The target was UPF0102 protein A2Y82_05275, from the Parcubacteria group.

Target sequence: MVLSNYKKQVGSFGQNLAGQFLQKRNYKIIRENFAVKEGEIDIICEKDDQLIFVEVKTRLSENFGLPEEAVNDAKKEKIYIAALKYLEQEQINHDNFRFDCLAVLIDKVQKKATIRHYKNIINDYI

Starting minibinder: MSEEKMFDTFSQVFGDDFSEAELKELARKFVKNFPAAPAGKKFEVTVKLESGEEVTFEFEDVDQ

Here is the predicted structure of the unmutated complex.
Amino acid sequence: MVLSNYKKQVGSFGQNLAGQFLQKRNYKIIRENFAVKEGEIDIICEKDDQLIFVEVKTRLSENFGLPEEAVNDAKKEKIYIAALKYLEQEQINHDNFRFDCLAVLIDKVQKKATIRHYKNIINDYI
Amino acid sequence: MSEEKMFDTFSQVFGDDFSEAELKELARKFVKNFPAAPAGKKFEVTVKLESGEEVTFEFEDVDQ
């Protein structure tokens, strides 16, 4: 129980930091934590008239910088379905959107947080 | 975001590493000093506290 609460706190930290990163880089945050039965999207934002669906992955690193982890295909499908539900609910009729990942690495020993922004992580879907 | 939200956020992960006063200072300086639209693909922000402690934030746009 305590460990699961800590993981939620780490994830919340990563998402809040990712949101600050996006805002300072002129992304307009539209929605956070959009969830439907089929999946969820951590951050929905917009930049240059393009809608961007963002997955935030947060990890603790105790002694090392971690390589970025790819979002697996099952997760990509869930994110994609959730995005389609969002477009339907908001009556958005254009297809100018993309999917990004923000990988957040927290190193408590070095007192360092790293964010890496990977663009266009979902390239081949219907 | 607000200093209060960032204080709560930092407290959740770094609460055992810093005093309450340090966490408030970290939140304030992070919000105030975080650069808007920095140039280049990679940048780093170091927040130095009056206690001498430092926290580093590194940001990178990764090509794919």
């Amino acid at each position: 129980m305590v460990l699961s609460n800590y993981k939620k706190q780490v994830g919340s930290f990563g998402q809040n930091l990712a949101g600050q990163f996006l805002q300072k880089r002129n992304y307009k945050i539209i929605r956070e934590n959009f969830a439907v039965k089929e999946g969820e999207i951590d951050i929905i934002c917009e930049k240059d008239d393009q809608l961007i669906f963002v997955e935030v992955k947060t990890r603790l690193s105790e002694n090392f910088g971690l390589p970025e982890e790819a979002v697996n295909d099952a997760k990509k499908e869930k994110i994609y379905i959730a995005a389609l539900k969002y477009l339907e609910q908001e009556q958005i009729n254009h297809d100018n959107f993309r999917f990004d990942c923000l990988a957040v690495l927290i190193d408590k020993v070095q007192k360092k947080a790293t964010i890496r922004h990977y663009k266009n992580i979902i390239n081949d879907y219907i | 975001m607000s200093e209060e939200k960032m204080f709560d956020t930092f407290s959740q992960v770094f609460g055992d590493d810093f005093s309450e006063a340090e966490l408030k200072e970290l939140a304030r300086k992070f919000v105030k000093n975080f650069p808007a639209a920095p140039a280049g693909k990679k940048f780093e922000v170091t927040v130095k506290l009056e206690s001498g402690e430092e926290v580093t934030f590194e940001f990178e746009d990764v090509d794919q």

All structures and binding effects described here were predicted by computation, not measured.

## Trial 1: G40D

The binder's loop residue Gly40 only grazed target Arg25. The change to aspartate was predicted to be affinity-neutral, and the starting design remained the current lead. Asp40 stayed at the fringe of Arg25, forming no salt bridge despite their opposite charges.

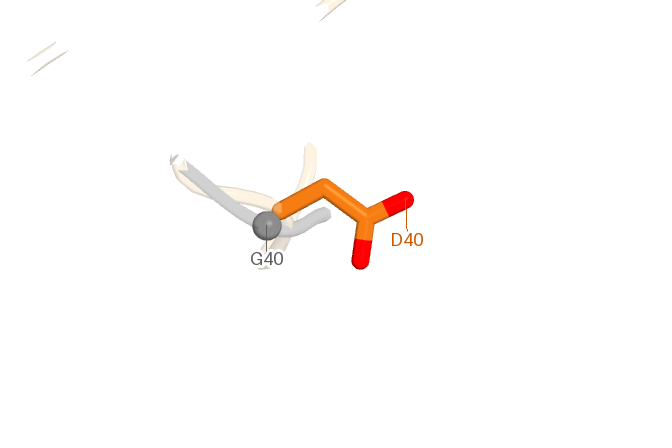
G40D, with no target residue close enough to draw; close-ups show old side chains in gray, new ones in orange and target residues in blue. Each close-up shows one of several predicted models, with close polar atoms joined by dashes; some don't hold up in repeat predictions, and the text doesn't count them.

## Trial 2: M1Q and F18T

The binder's Met1 rested against target Gln20, and its loop residue Phe18 against target Lys111. With both changed, the binder was expected to bind less strongly, and the pair was dropped. Gln1 found no steady partner and Thr18 hardly reached Lys111. Binder Met6 and Phe14 took over those partners, but the first helix lost its packing on target Gln9 and Val10 and its salt bridge to target Lys108. Removing nonpolar bulk may have unsettled this helix, though neither change was tested alone.

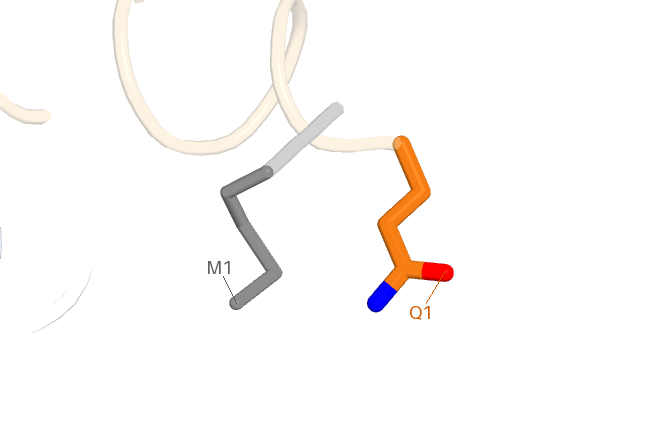
M1Q, with the old binder laid onto the new pose and no target residue close enough to draw.

## Trial 3: V31I

Val31, in the binder's second helix, brushed target Lys24. Isoleucine made no appreciable difference to predicted complex formation and was not kept. The larger side chain held no steady target contact, suggesting that this position contributed little.

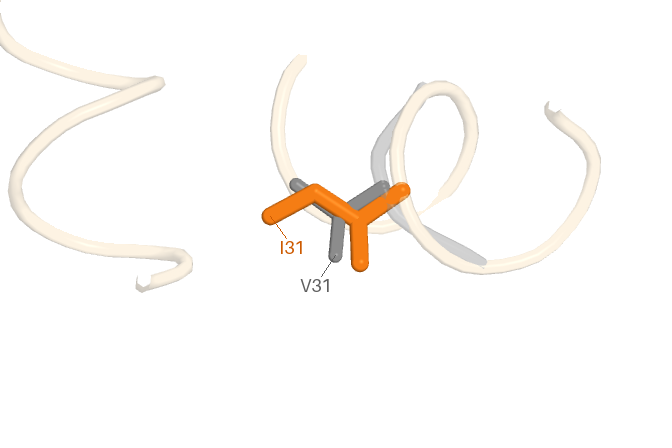
V31I, with no target residue near enough to show.

## Trial 4: M1N

This trial changed only binder Met1, which lay against target Gln20. Asparagine proved affinity-neutral in the prediction, and the current lead stood. Asn1 had no lasting contact, so the methionine's packing appeared dispensable. By inference, the loss in trial 2 owed more to F18T or to the combination.

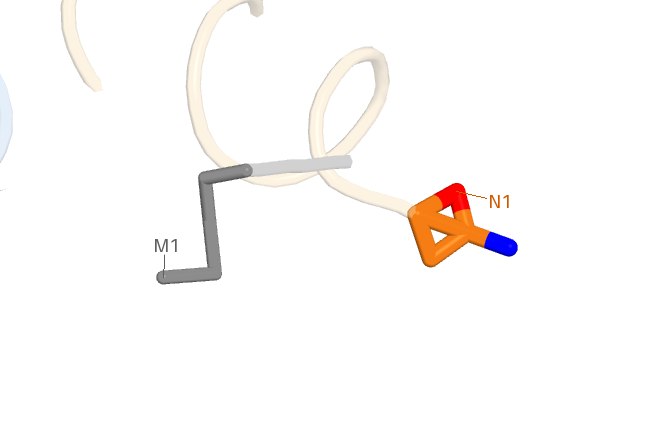
M1N, with the old binder laid onto the new pose and no target residue within drawing range.

## Trial 5: F30N

Phe30, in the binder's second helix, packed against Leu17 and Gln20 on a target helix. With asparagine there, the binder was predicted to bind far less strongly, and the change was discarded. The variant could not be placed reliably on the target. A small polar amide probably could not replace the ring, whether in covering Leu17 or in supporting the binder's own fold.

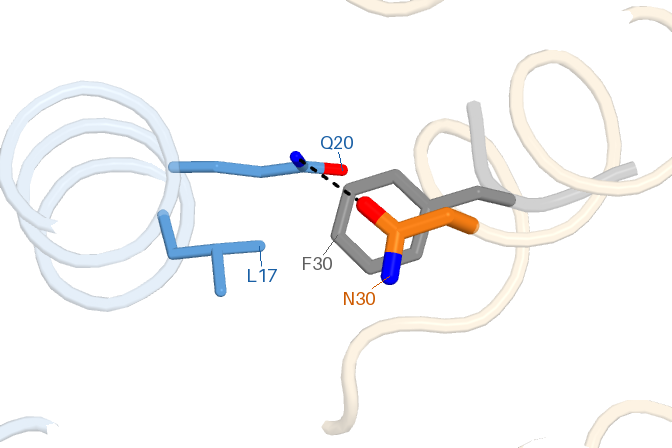
F30N beside target Leu17 and Gln20.

## Trial 6: D17T and E53R

Binder Asp17 formed a salt bridge with target Lys108, while binder Glu53 lay just within reach of target Lys111. Together the changes left predicted complex formation about the same, and neither was retained. Thr17 only skimmed the two lysines, and Arg53 brought like charge near Lys111. Binder Gln64 also lost its hydrogen bond to the backbone of target Lys119. Binder Asp16, however, picked up the bridge to Lys108, which may have compensated.

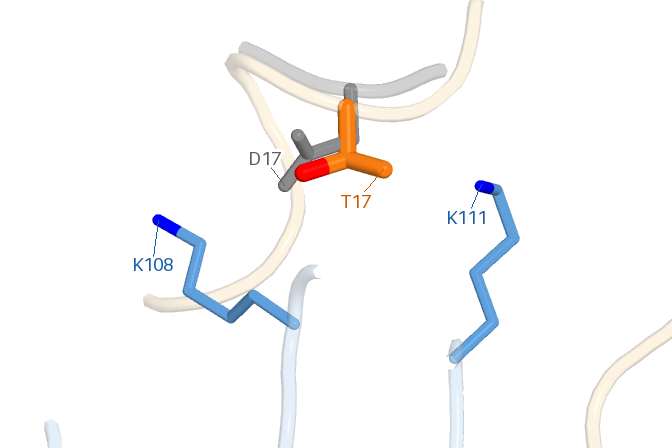
D17T with target Lys108 and Lys111.

## Trial 7: E60D

Glu60, in the binder's second strand, made backbone hydrogen bonds with target Ile115 and His117 and a salt bridge with target Arg116. Aspartate was predicted to enhance affinity, and the variant became the current lead.

Asp60 kept the backbone bonds but gave up Arg116, while neighboring Asp61 gained a bridge to target Lys119. Binder Gln64 lost its hydrogen bond to that lysine's backbone, and binder Phe30 drew away from target Leu17 and Gln20. The shorter acid may have let the strand settle more favorably, although these mixed shifts offered no clear explanation.

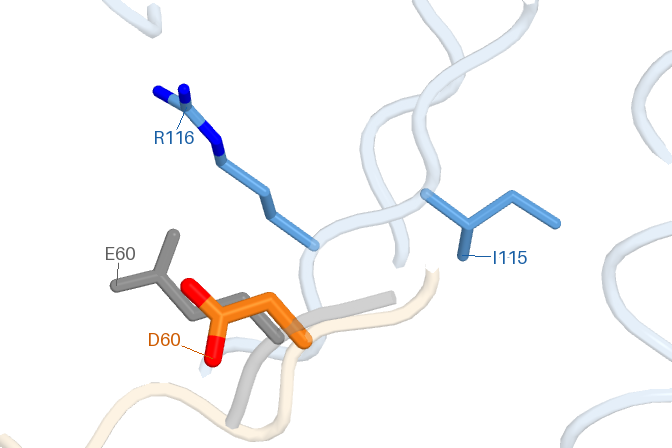
E60D alongside target Ile115 and Arg116.

## Trial 8: T56I

Binder Thr56 paired through its backbone with target Lys111 and Ala113 and leaned on target Lys112. Changed to isoleucine, the binder was expected to bind less strongly than the current lead, which stayed in place. Ile56 preserved all those contacts. Binder Val55 left Lys111, while binder Phe30 returned to target Leu17 and Gln20, and Ala37 gained a backbone hydrogen bond to target Arg25. The contacts did not explain the loss; threonine's hydroxyl may simply have suited these lysine-rich surroundings better.

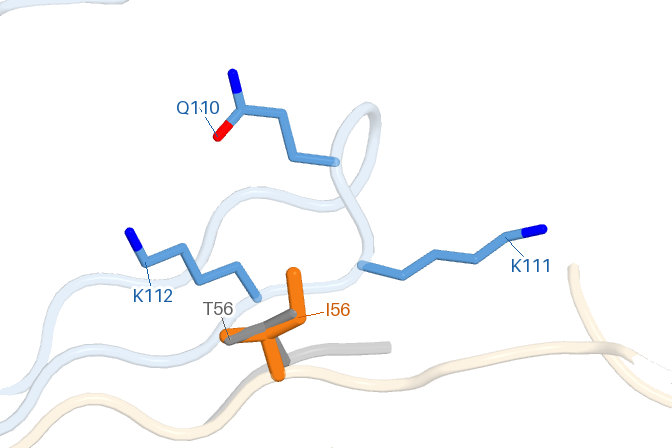
T56I near target Gln110, Lys111 and Lys112.

## Trial 9: F59H

Phe59, on the same binder strand, packed against target Phe21 and Ile115. Histidine brought a large predicted loss in complex formation and was rejected. His59 kept both partners and added a hydrogen bond to target Arg25, and the second helix rearranged its contacts, with binder Phe34 moving from target Gln20 to Phe21. The likely cost was burying a polar ring in a hydrophobic patch, which the new bond did not repay.

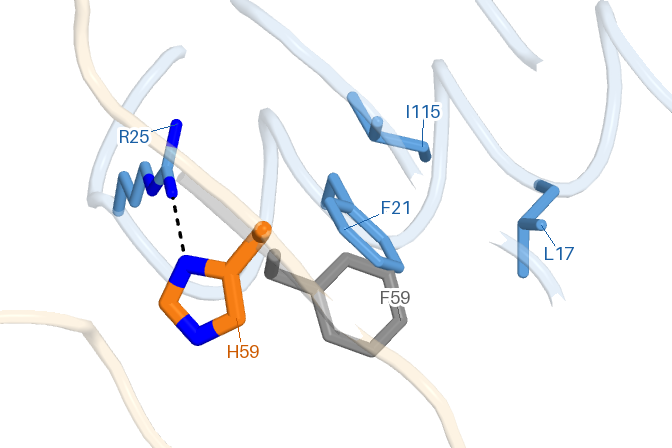
F59H among target Leu17, Phe21, Arg25 and Ile115.

## Trial 10: K41S

The binder's loop residue Lys41 had only glancing contact with target Arg25. Serine was predicted to be strongly affinity-reducing and was not adopted. Ser41 remained just as peripheral. Binder Phe30 and Phe34 gained packing on target Leu17 and Phe21, respectively, but binder Asp61 lost its bridge to target Lys119. An indirect effect on the loop and adjacent strand was plausible, though local contacts could not account for so large a drop.

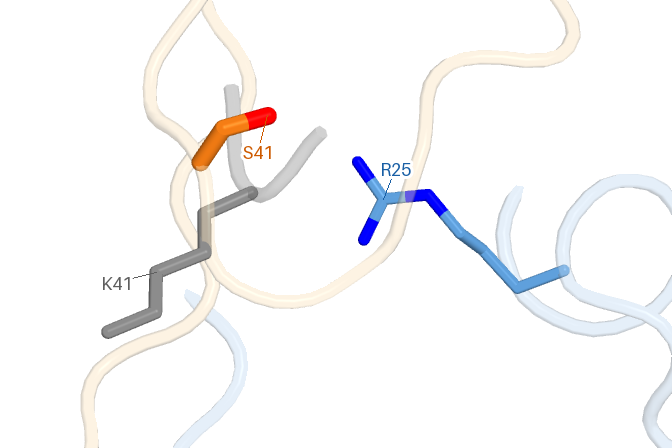
K41S and target Arg25.

## Trial 11: V13D

Val13, in the binder's first helix, nestled among target Val10, Phe13, Ile106 and Lys108, with a backbone hydrogen bond to the last. With aspartate there, the binder was expected to bind far less strongly, and the current lead was unchanged. No dependable binding arrangement emerged. A carboxylate would probably have had to shed its water in this largely nonpolar pocket, a cost that nearby Lys108 seemingly could not offset.

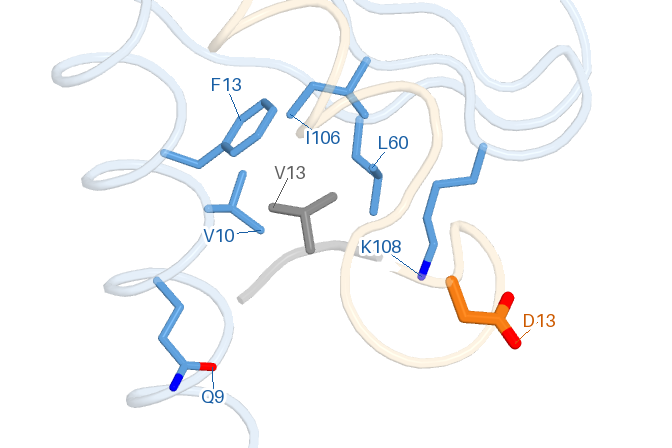
V13D laid onto the earlier design's pose, among target Gln9, Val10, Phe13, Leu60, Ile106 and Lys108.

## Trial 12: F10V and E58S

Binder Phe10 lay against target Phe13. Binder Glu58 made backbone bonds with target Ala113 and Ile115, packed on target Lys112 and Thr114, and formed a salt bridge with Lys112. The pair gave a predicted gain in complex formation, and both changes entered the current lead.

Val10 of the binder scarcely met target Phe13, and Ser58 kept the backbone bonds and Thr114 while releasing Lys112. Binder Phe14 and Asp17 gained packing on target Lys111, and binder Ala39 gained a backbone hydrogen bond to target Arg25. Smaller side chains may have allowed a closer fit elsewhere, but neither change could be credited separately.

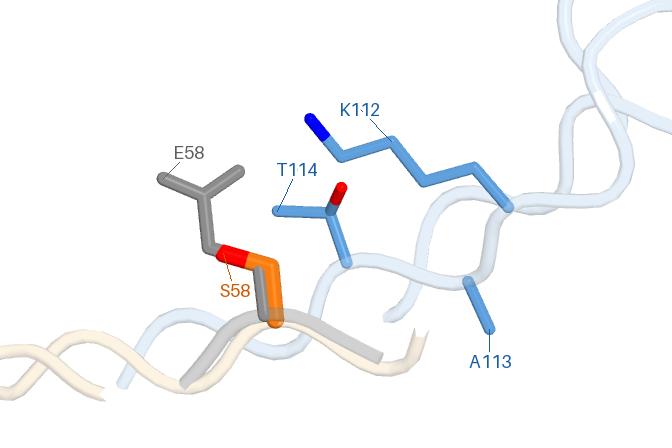
E58S opposite target Lys112, Ala113 and Thr114.

## Trial 13: E53L

Binder Glu53 still sat at the margin of target Lys111. Leucine was affinity-reducing in the prediction and was set aside. Leu53 was equally marginal, so contacts did not explain the result. Lost charge alone was an unlikely cause, since arginine had been tolerated alongside D17T; this position may instead have preferred a polar side chain.

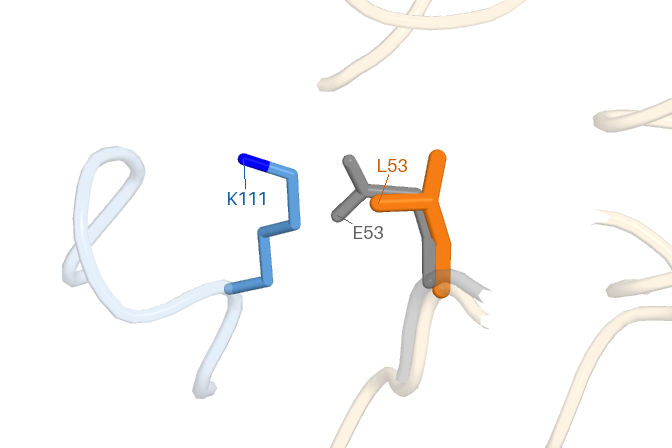
E53L near target Lys111.

## Trial 14: D61N

Binder Asp61 packed on target Arg25 and formed salt bridges with both it and target Lys119. With asparagine in its place, the binder was predicted to bind far less strongly, and aspartate stayed. The variant had no trustworthy placement on the target. Because asparagine is nearly the same size, the missing negative charge between two basic residues was the likely cause.

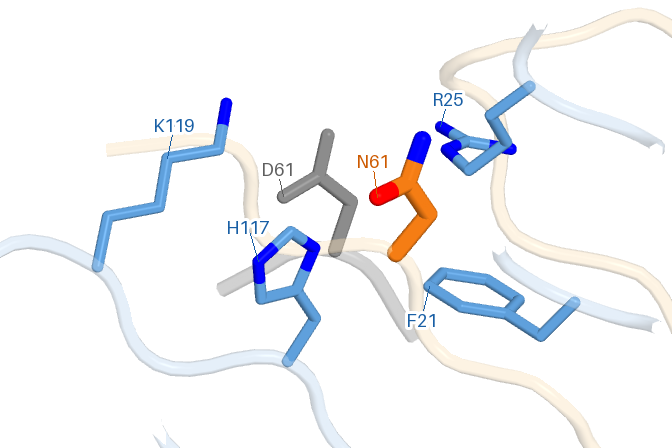
D61N laid onto the earlier design's pose, with target Phe21, Arg25, His117 and Lys119.

## Trial 15: F14W

Phe14, in the binder's first helix, fitted against target Phe13, Lys108 and Lys111. Tryptophan caused a large loss in modelled complex formation and was not carried forward. The complex could not be predicted with confidence. The bulkier indole probably overfilled a space that suited a phenyl ring.

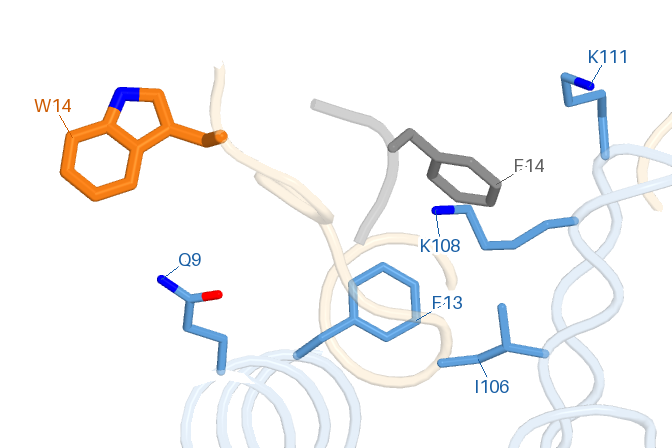
F14W laid onto the earlier design's pose, among target Gln9, Phe13, Ile106, Lys108 and Lys111.

## Trial 16: E54D

Binder Glu54, early in the second strand, brushed target Lys111. Aspartate was predicted to reduce affinity sharply, and the current lead stood. Asp54 grazed target Gln110 and Lys111. Elsewhere, binder Phe14 left Lys111, and hydrogen bonds from binder Gln12 to target Ser12 and from binder Ala39 to target Arg25 disappeared. With charge unchanged, aspartate's shorter reach or poorer fit to strand geometry may have shifted the binder.

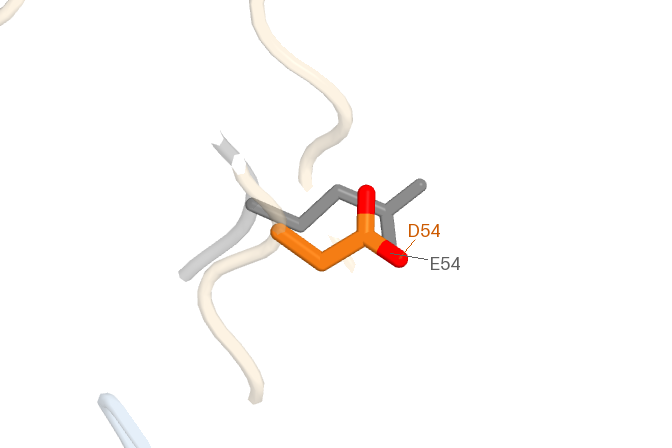
E54D, with no target residue close enough to appear.

## Trial 17: P35K

Pro35, in the binder's second helix, made a backbone hydrogen bond with target Lys24. With lysine there, the binder was expected to bind more strongly, and this variant became the current lead. Lys35 itself hardly met Lys24. Binder Phe30 regained target Leu17, while binder Thr56 lost its packing on target Lys112. Removing proline's rigid ring may have let the helix seat better, as the lysine offered no evident contact of its own.

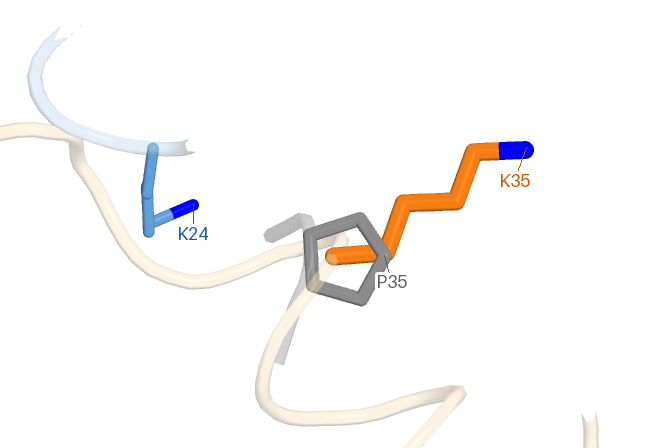
P35K next to target Lys24.

## Trial 18: A39P and E54K

The binder's loop residue Ala39 packed on target Lys24 and made a backbone hydrogen bond to target Arg25, while binder Glu54 skirted target Lys111. The pair made no appreciable difference to predicted complex formation and was not kept. Pro39 preserved both interactions, and Lys54 only grazed target Gln110 and Lys111. Unless the changes offset each other, length or strand preference seemed to matter more than charge at position 54.

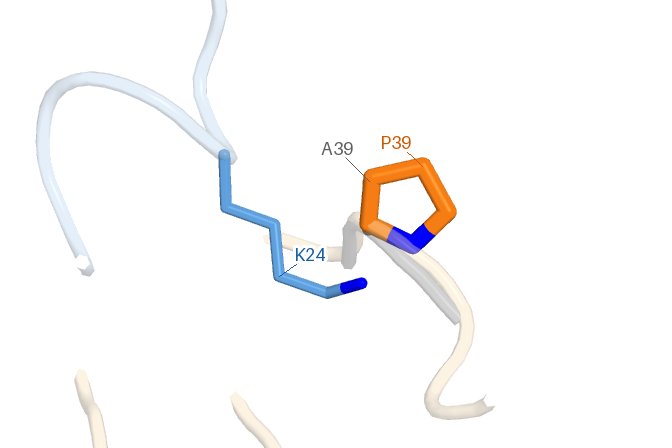
A39P beside target Lys24.

## The final design

The best design came from trial 17 and carried F10V, P35K, E58S and E60D. It was predicted to bind far better than the starting design, with a confidently modelled interface.

Final sequence: MSEEKMFDTVSQVFGDDFSEAELKELARKFVKNFKAAPAGKKFEVTVKLESGEEVTFSFDDVDQ

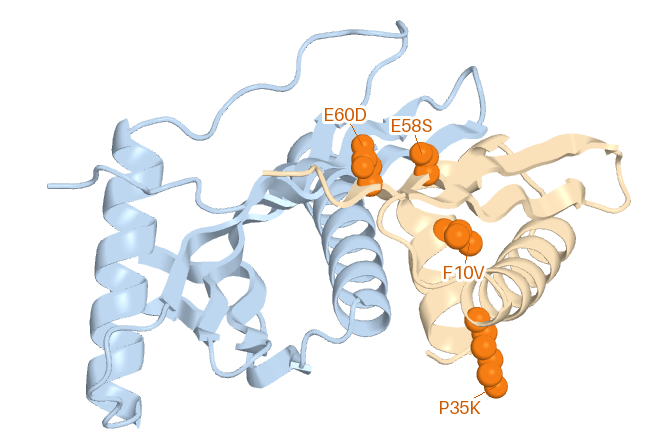
The final complex, with the target in pale blue, the binder in pale orange and the side chains that differ from the start as orange spheres.

## What the target wanted

The predictions favored a binder strand, spanning Thr56 to Val62, paired backbone to backbone with target Lys111 through His117. Along it, they favored threonine over isoleucine at 56, a nonpolar ring at 59 against target Phe21 and Ile115, and a negative charge at 61 between target Arg25 and Lys119. Shorter polar residues served at 60 and, together with F10V, at 58; salt bridges to target Arg116 and Lys112 were dispensable.

In the binder's helices, the predictions favored a compact hydrophobic residue at 13, phenylalanine at 14 beside target Phe13, phenylalanine at 30 near target Leu17, and lysine over proline at 35. Positions 1, 31 and 40 tolerated the changes tried.

The changes to avoid, by these predictions, were polar or charged groups at 13, 30 and 59, extra bulk at 14, loss of charge at 61, and the M1Q and F18T pair. Serine at 41, leucine at 53 and aspartate at 54 were also disfavored, although those positions hardly reached the target.